Biochemist: The target is a DUF6966 domain-containing protein from Flavobacteriaceae, and the binder is a 93-residue minibinder.

Target: MKQILQDILEILKTVGERQWIPVFENFILGMEISKSKELKKNIRMIYGGVGSFNDLVLYQNGQLCHKENTMLDELRRKLFKRITE

Starting binder: MTIQATLEEFIFRLSNARSSREIEEANRWLEEALSSATWEEIEAALSRLSRDQKESLIDLFRRAERQARKEGREYSLGPIAANLYFAALRALQ

Folding the sequences together gives this model.
């Protein structure tokens, strides 16, 4: 789970998705200090509909980031599997 | 309006929300109101809230999630609301 969170964070930093970066920095910190159950519950709160992490589409300088969005789609699915196991 | 005042207004709006739709409206308002603020600025404003205000914020987010589930709706947080909730949790740890 930690590697998935780190991979997501690196994508967010690469494209400059400023608002989501601190959310994932917080999750990675939570891997160090929080109970696994509590962390998974908190991560589930960003999976949803409009405006959630699940609805995030990556742009850089107004242009769609095709490669990064494809990578993010895979990582989102992997993360969801890990927090629902 | 200051960032601190915006956080206090968010607590007020969320406390008065009666439905999942009103909760979504409050969350959306927060994301728009703070869209130009850095997380560092938002975190500083959060630190100036009282312990009671931070506890209220946590309770209101949890109540909002329960209300959405009661209505059979997805509960979703944008990045500012999510980070605010998690920072409040850390502050009271």
């Amino acid at each position: 789970m930690k590697q998935i969170l780190q991979d997501i964070l690196e994508i967010l930093k690469t494209v400059g998705e400023r608002q989501w970066i601190p959310v994932f920095e917080n999750f990675i910190l939570g891997m160090e200090i929080s109970k696994s159950k509590e962390l998974k519950k908190n991560i589930r709160m960003i999976y949803g509909g409009v405006g959630s992490f699940n609805d995030l589409v990556l742009y850089q300088n107004g242009q769609l980031c095709h490669k990064e969005n494809t990578m993010l789609d895979e990582l989102r699915r992997k993360l969801f599997k890990r927090i629902t196991e | 309006m200051t960032i601190q005042a915006t956080l206090e207004e968010f607590i007020f709006r969320l406390s008065n929300a009666r439905s999942s739709r009103e909760i979504e409206e409050a969350n959306r308002w927060l994301e728009e109101a703070l869209s130009s603020a850095t997380w560092e600025e938002i975190e500083a404003a959060l630190s100036r809230l009282s312990r009671d205000q931070k506890e209220s914020l946590i309770d209101l987010f949890r109540r909002a999630e329960r209300q959405a589930r009661k209505e059979g709706r997805e509960y979703s947080l944008g990045p500012i609301a999510a980070n605010l909730y998690f920072a409040a949790l850390r502050a009271l740890q």

What is the site like?

Structural biologist: It is mostly helical, running from target R18 to I46, followed by a glycine-rich loop. The binder meets it mainly with its fifth helix and the preceding loop. All structures and binding effects here are computed, not measured.

Biochemist: The starting binder is our current lead. Its L77 and Y85 rest on target M45, L77 adding a backbone hydrogen bond, while its F86 lies against target N26, F27 and N42. Is L77S+Y85E+F86I predicted to be tolerated?

Structural biologist: No, predicted affinity drops sharply, and no reliable pose emerges. Losing so much nonpolar surface at once is probably the cause.

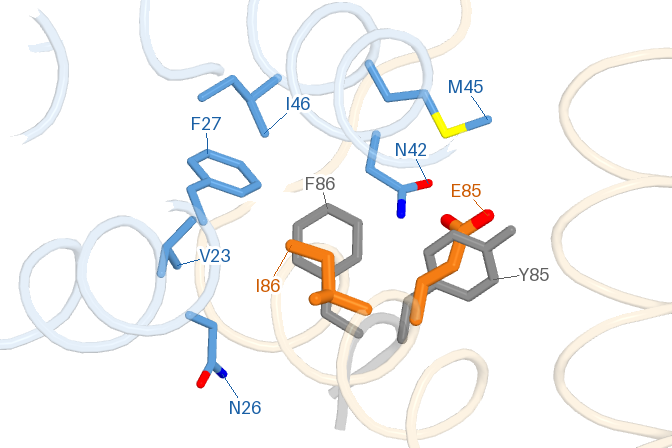
Binder F86I and Y85E near target F27 and M45, with old side chains gray, new ones orange and target residues blue. The close-ups each come from a single predicted structure, whose polar contacts are dashed; the discussion ignores those that don't recur across predictions.

Biochemist: Binder Y75 also leans on target M45. Does Y75H+Y85P improve or worsen predicted binding?

Structural biologist: It worsens it greatly. H75 only grazes that methionine, P85 makes no lasting contact, and binder F86 leaves target F27 and N42. Proline may distort the helix.

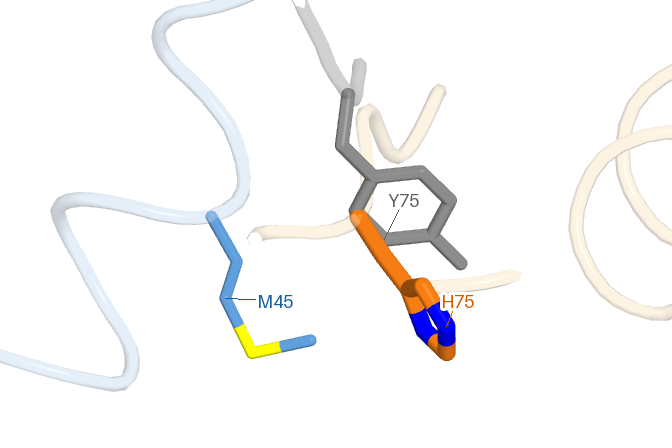
Binder Y75H beside target M45.

Biochemist: Binder G78 brushes target W20 and G51, and binder L89 brushes target N42. With G78W+L89H, do we lose predicted affinity?

Structural biologist: Yes, heavily, and the binder's placement becomes uncertain. Tryptophan may not fit where glycine sat, though the histidine could contribute.

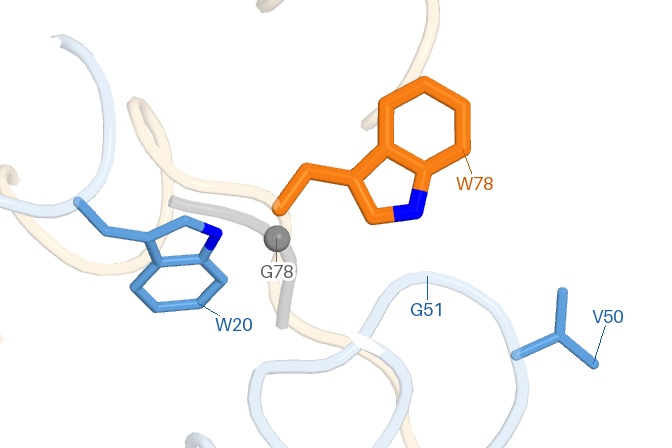
Binder G78W near target W20 and G51.

Biochemist: Binder N83 sits on target P22 and V23, L77 holds target M45, and A37 has no stable contact. Does A37P+L77M+N83F compromise modelled recognition?

Structural biologist: Yes, it does. P37 stays free, M77 keeps the packing without the backbone bond, and F83 retains only target P22. Either loss could matter.

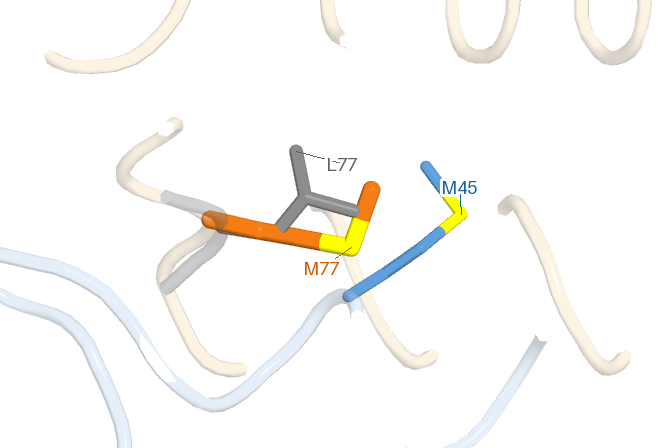
Binder L77M beside target M45.

Biochemist: Binder R62 skims target E38, I80 rests on target Q19, and F86 covers target F27. Is predicted binding gained or reduced with R62E+I80K+F86Y?

Structural biologist: Greatly reduced, with no dependable pose. Glutamate might repel target E38, and the other edits bring polar groups into packed positions.

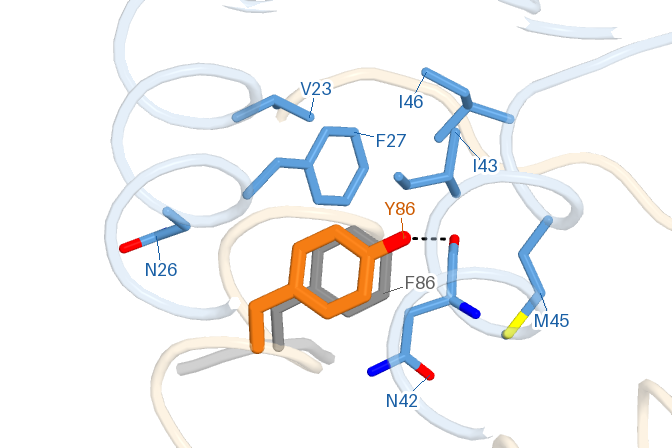
Binder F86Y among target N26, F27 and N42.

Biochemist: Is G78I+N83Y+Y85Q expected to be tolerated, given that those binder residues lie by target W20, P22 and M45, respectively?

Structural biologist: No, predicted affinity falls steeply and the pose is unresolved. Crowding at binder 78 and 83 is plausible, as is poorer cover for the methionine.

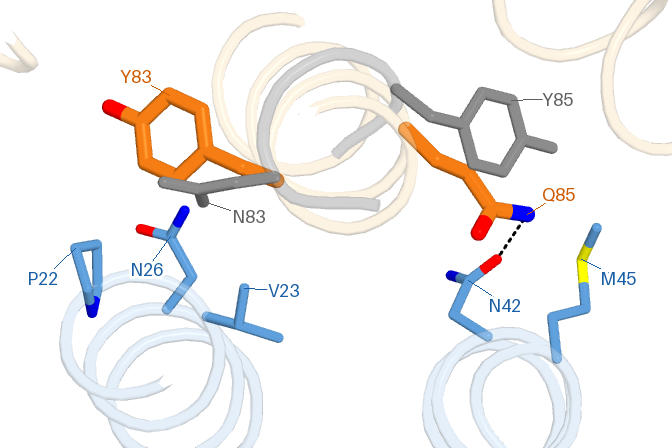
Binder N83Y and Y85Q near target P22, V23 and M45.

Biochemist: Binder P79 nestles against target Q19 and W20, and binder S35 just reaches that glutamine. Does S35D+P79V help or hurt predicted binding?

Structural biologist: It hurts a lot. D35 has no persistent contact, but V79 keeps both partners, so contacts hardly explain it. Proline's rigidity may suit the start of this helix.

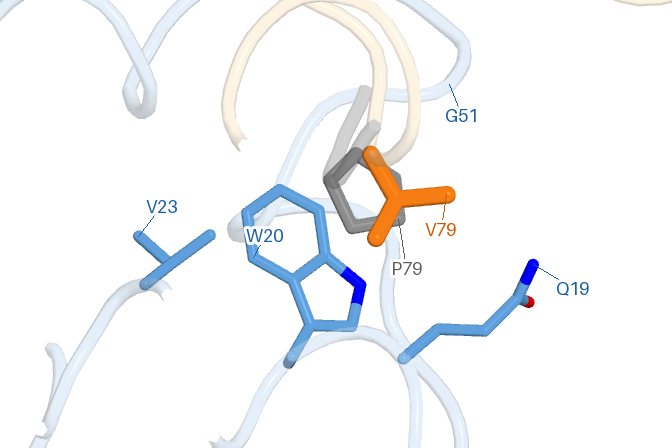
Binder P79V against target Q19 and W20.

Biochemist: Binder F86 lies on target N26, F27 and N42, which binder L89 skims. If we make F86M+L89F, does predicted affinity suffer?

Structural biologist: Yes, it falls. M86 keeps all three partners and F89 reaches target S34 and E38, so the contacts offer no clear reason.

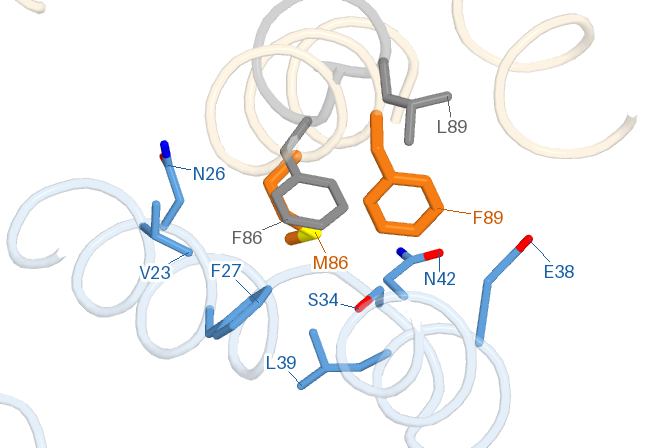
Binder F86M and L89F near target F27, S34, E38 and N42.

Biochemist: Does L77P+P79S+N83L compromise modelled recognition? Those binder residues touch target M45, W20 and P22, respectively.

Structural biologist: Yes, severely, leaving no trustworthy pose. Proline lacks an amide hydrogen and restricts the loop, which might disrupt the backbone pairing with target M45.

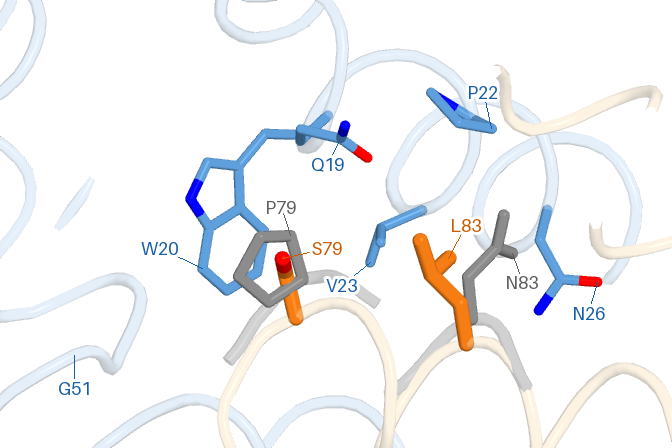
Binder P79S and N83L overlaid on the earlier pose, near target Q19, W20 and P22.

Biochemist: Binder L34 grazes target Q19, Y75 contacts target M45, and R90 hydrogen-bonds to target N26. Is predicted binding gained or reduced with L34E+Y75E+R90K?

Structural biologist: Reduced. E34 still grazes the glutamine, E75 scarcely reaches the methionine, and K90 loses the hydrogen bond. Those last two changes are the likelier causes.

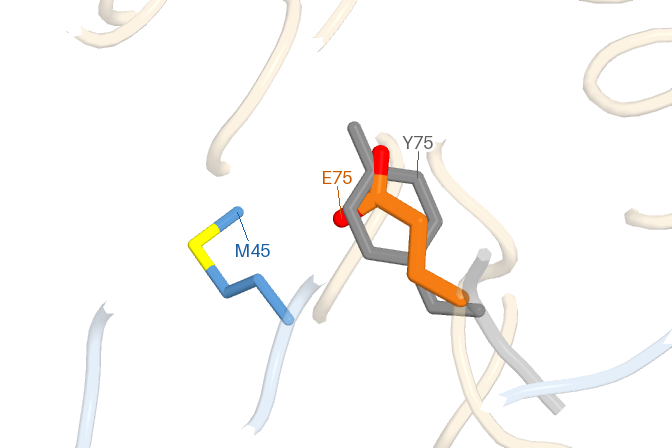
Binder Y75E beside target M45.

Biochemist: Is L34M+N83F predicted to be tolerated, with binder L34 near target Q19 and N83 on target P22 and V23?

Structural biologist: No, some predicted affinity is lost. M34 has no regular partner, and F83 again keeps only target P22. Both designs carrying that phenylalanine fare worse, suggesting a poor fit without isolating it.

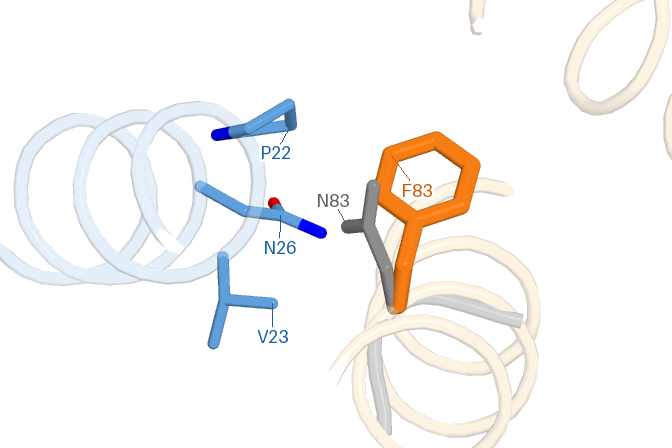
Binder N83F near target P22 and V23.

Biochemist: Binder L77 grips target M45, and F86 meets target N26, F27 and N42. Does L77A+F86L improve or worsen predicted binding?

Structural biologist: It worsens it substantially. L86 keeps those partners, whereas A77 loses the backbone bond and most packing. Leucine at binder 77 may hold the loop in register.

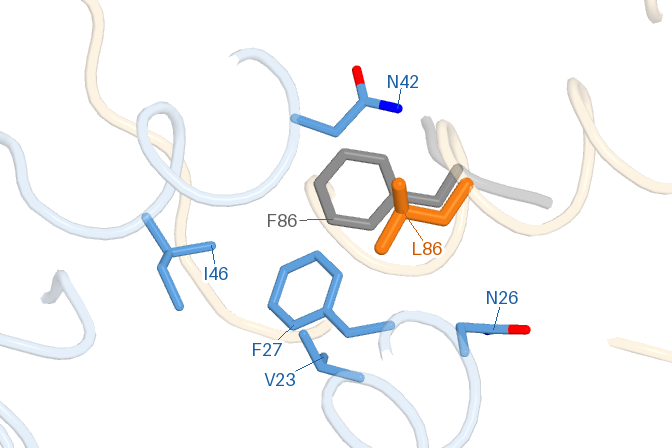
Binder F86L among target N26, F27 and N42.

Biochemist: Binder L34, N83 and F86 border target Q19, P22 and F27, respectively. With L34F+N83H+F86D, do we lose predicted affinity?

Structural biologist: Yes, a great deal, and no convincing pose remains. Burying aspartate against a phenylalanine is probably costly.

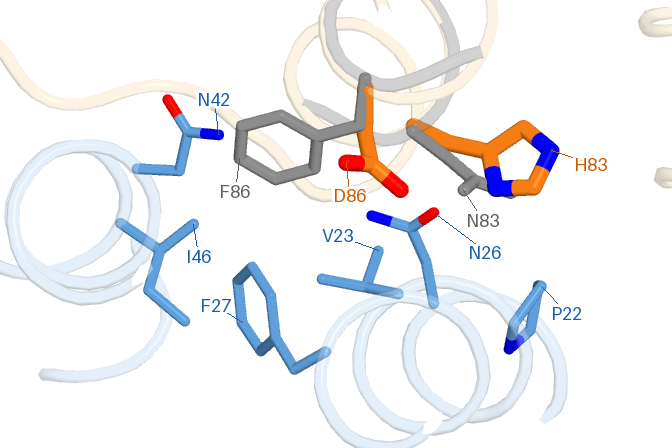
Binder F86D and N83H overlaid on the earlier pose, near target P22 and F27.

Biochemist: Does I80L+Y85K+F86R compromise modelled recognition? The original binder residues rest on target Q19, M45 and F27, respectively.

Structural biologist: Yes, badly, with no settled placement. Positive charges seem a poor substitute for aromatic rings on this largely nonpolar patch.

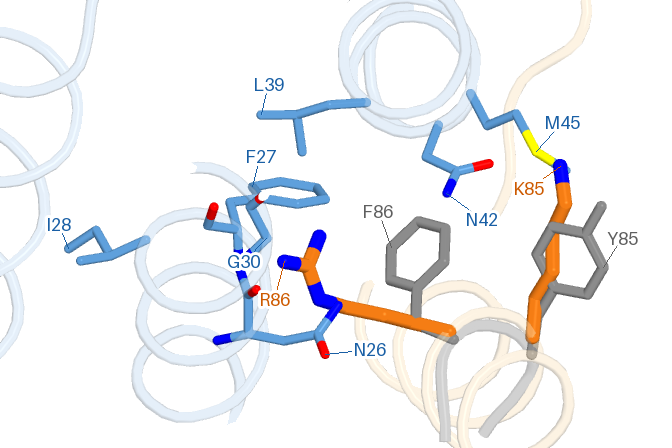
Binder F86R and Y85K overlaid on the earlier pose, near target F27 and M45.

Biochemist: Binder N83 touches target P22 and V23, and R90 bonds to target N26. Is predicted binding gained or reduced with N83D+R90F?

Structural biologist: Sharply reduced, and the pose is unreliable. Aspartate may be partly buried, and phenylalanine's side chain cannot replace the hydrogen bond.

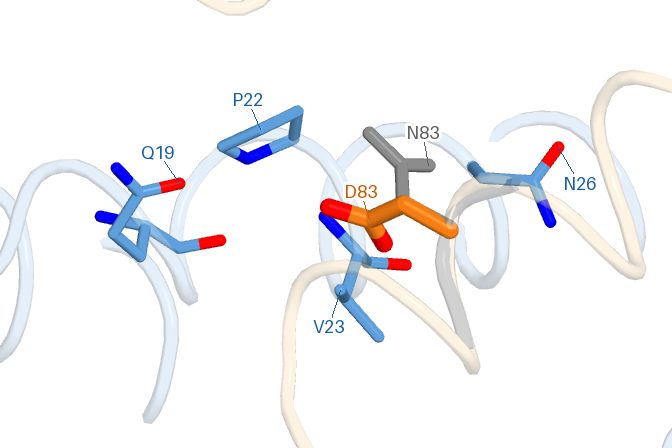
Binder N83D overlaid on the earlier pose, near target P22, V23 and N26.

Biochemist: Binder K54 and R69 have no steady target contact, unlike R90 with its bond to target N26. Is K54L+R69E+R90N expected to be tolerated?

Structural biologist: Yes, predicted affinity is about unchanged, though the current lead stays. L54 and E69 remain off the interface, and N90 preserves the bond, so a neutral amide apparently suffices.

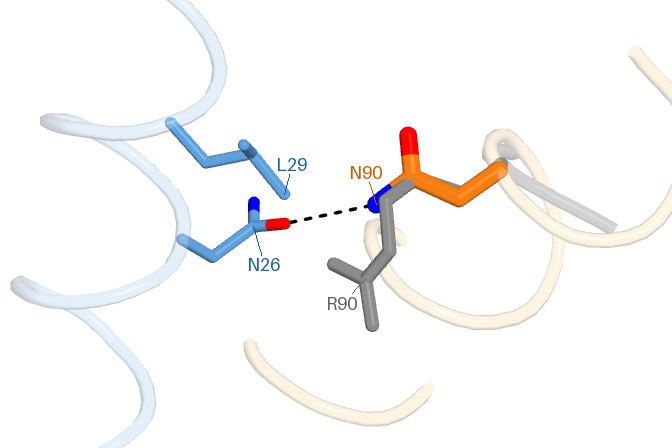
Binder R90N near target N26 and L29.

Biochemist: Binder A87 has no lasting contact, and L89 only skims target N42. Does A87S+L89Q improve or worsen predicted binding?

Structural biologist: It improves it, and this becomes the current lead. S87 hydrogen-bonds to target N26 and Q89 to target N42. Giving both asparagines polar partners probably helps, though the edits' shares are unknown.

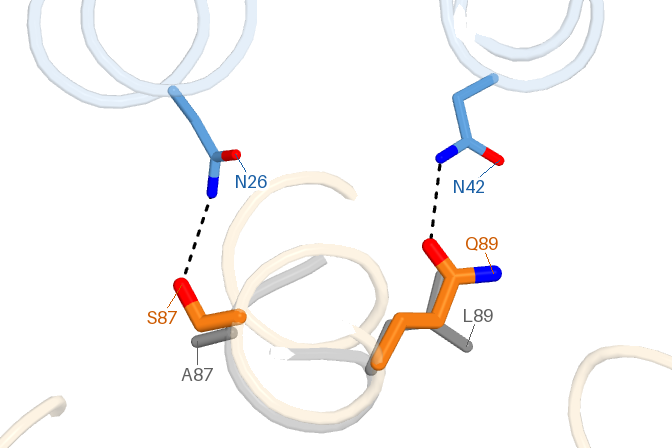
Binder L89Q and A87S near target N42 and N26.

Biochemist: In this lead, binder E74 skims the target's loop, Y75 touches target M45, and F86 contacts target F27, N42 and I46. Does E74D+Y75A+F86Q cost predicted affinity?

Structural biologist: Yes, it falls. D74 stays peripheral and A75 still touches the methionine, but Q86 keeps only target F27, and binder S87 loses its bond. Glutamine probably fills the space less well.

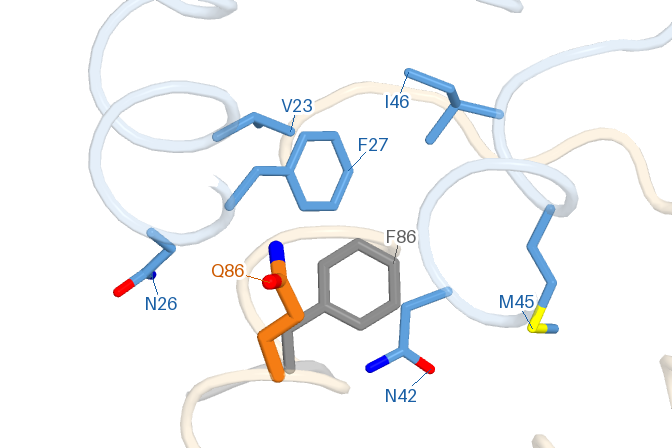
Binder F86Q near target F27, N42 and I46.

Biochemist: Binder W39 rests on target P22, A68 has no stable contact, and R90 bonds to target N26 while touching L29. Does W39A+A68H+R90N compromise modelled recognition?

Structural biologist: No, it improves greatly, giving a new current lead. A39 still meets target P22, and H68 stays free. N90 bonds to both the side chain and backbone of target N26 and lies against L29 and I33. Binder A37's backbone now bonds to target Q19, and binder R62 forms a salt bridge with target E38. Removing the tryptophan may allow closer seating, but no edit is isolated, and R90N earlier came in a neutral round.

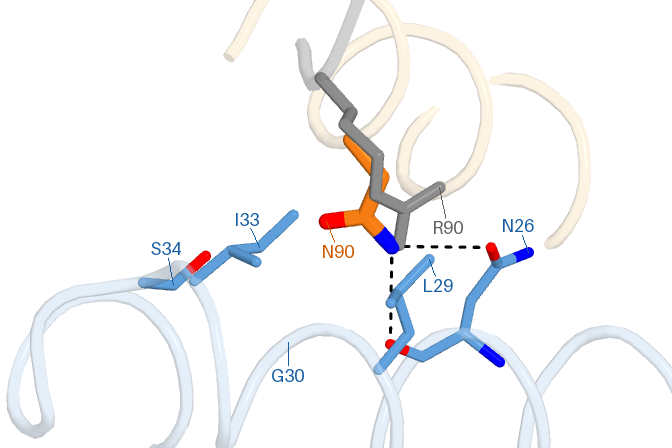
Binder R90N near target N26, L29 and I33.

Biochemist: Which design is best overall?

Structural biologist: That one, carrying W39A+A68H+A87S+L89Q+R90N. Its interface is confidently modelled, and its predicted binding is far better than the starting binder's.

Final binder: MTIQATLEEFIFRLSNARSSREIEEANRWLEEALSSATAEEIEAALSRLSRDQKESLIDLFRRAERQHRKEGREYSLGPIAANLYFSAQNALQ

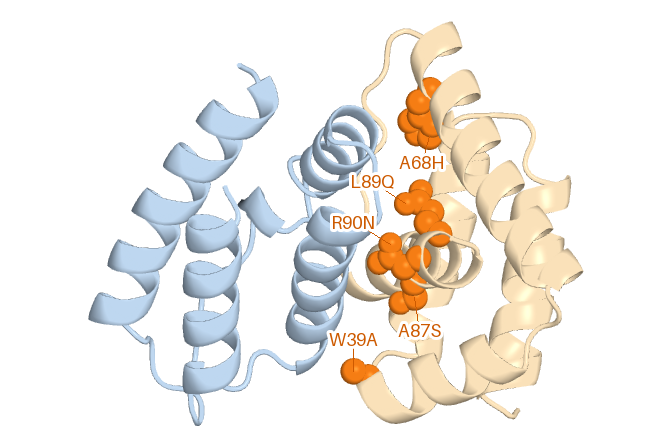
The final complex, with the target pale blue, the binder pale orange and the changed side chains as orange spheres.

Biochemist: What does this target want from a binder?

Structural biologist: The predictions favor a nonpolar core with polar partners around it. Binder Y75, L77 and Y85 cover target M45, with L77 also pairing through its backbone. Binder F86 lies against target V23, N26, F27 and N42, while binder P79 and I80 meet target Q19, and P79 also meets W20.

Around that core, they favor neutral hydrogen-bonding side chains: binder S87 and N90 for target N26, and binder Q89 for target N42. Binder R62 and E65 complement the charges of target E38 and K41, and alanine suffices at binder 39.

They disfavor charge at binder 85 or 86, bulk at 78 or 83, and replacing L77, P79 or F86. Since every round combines edits, these are patterns rather than verdicts on single residues.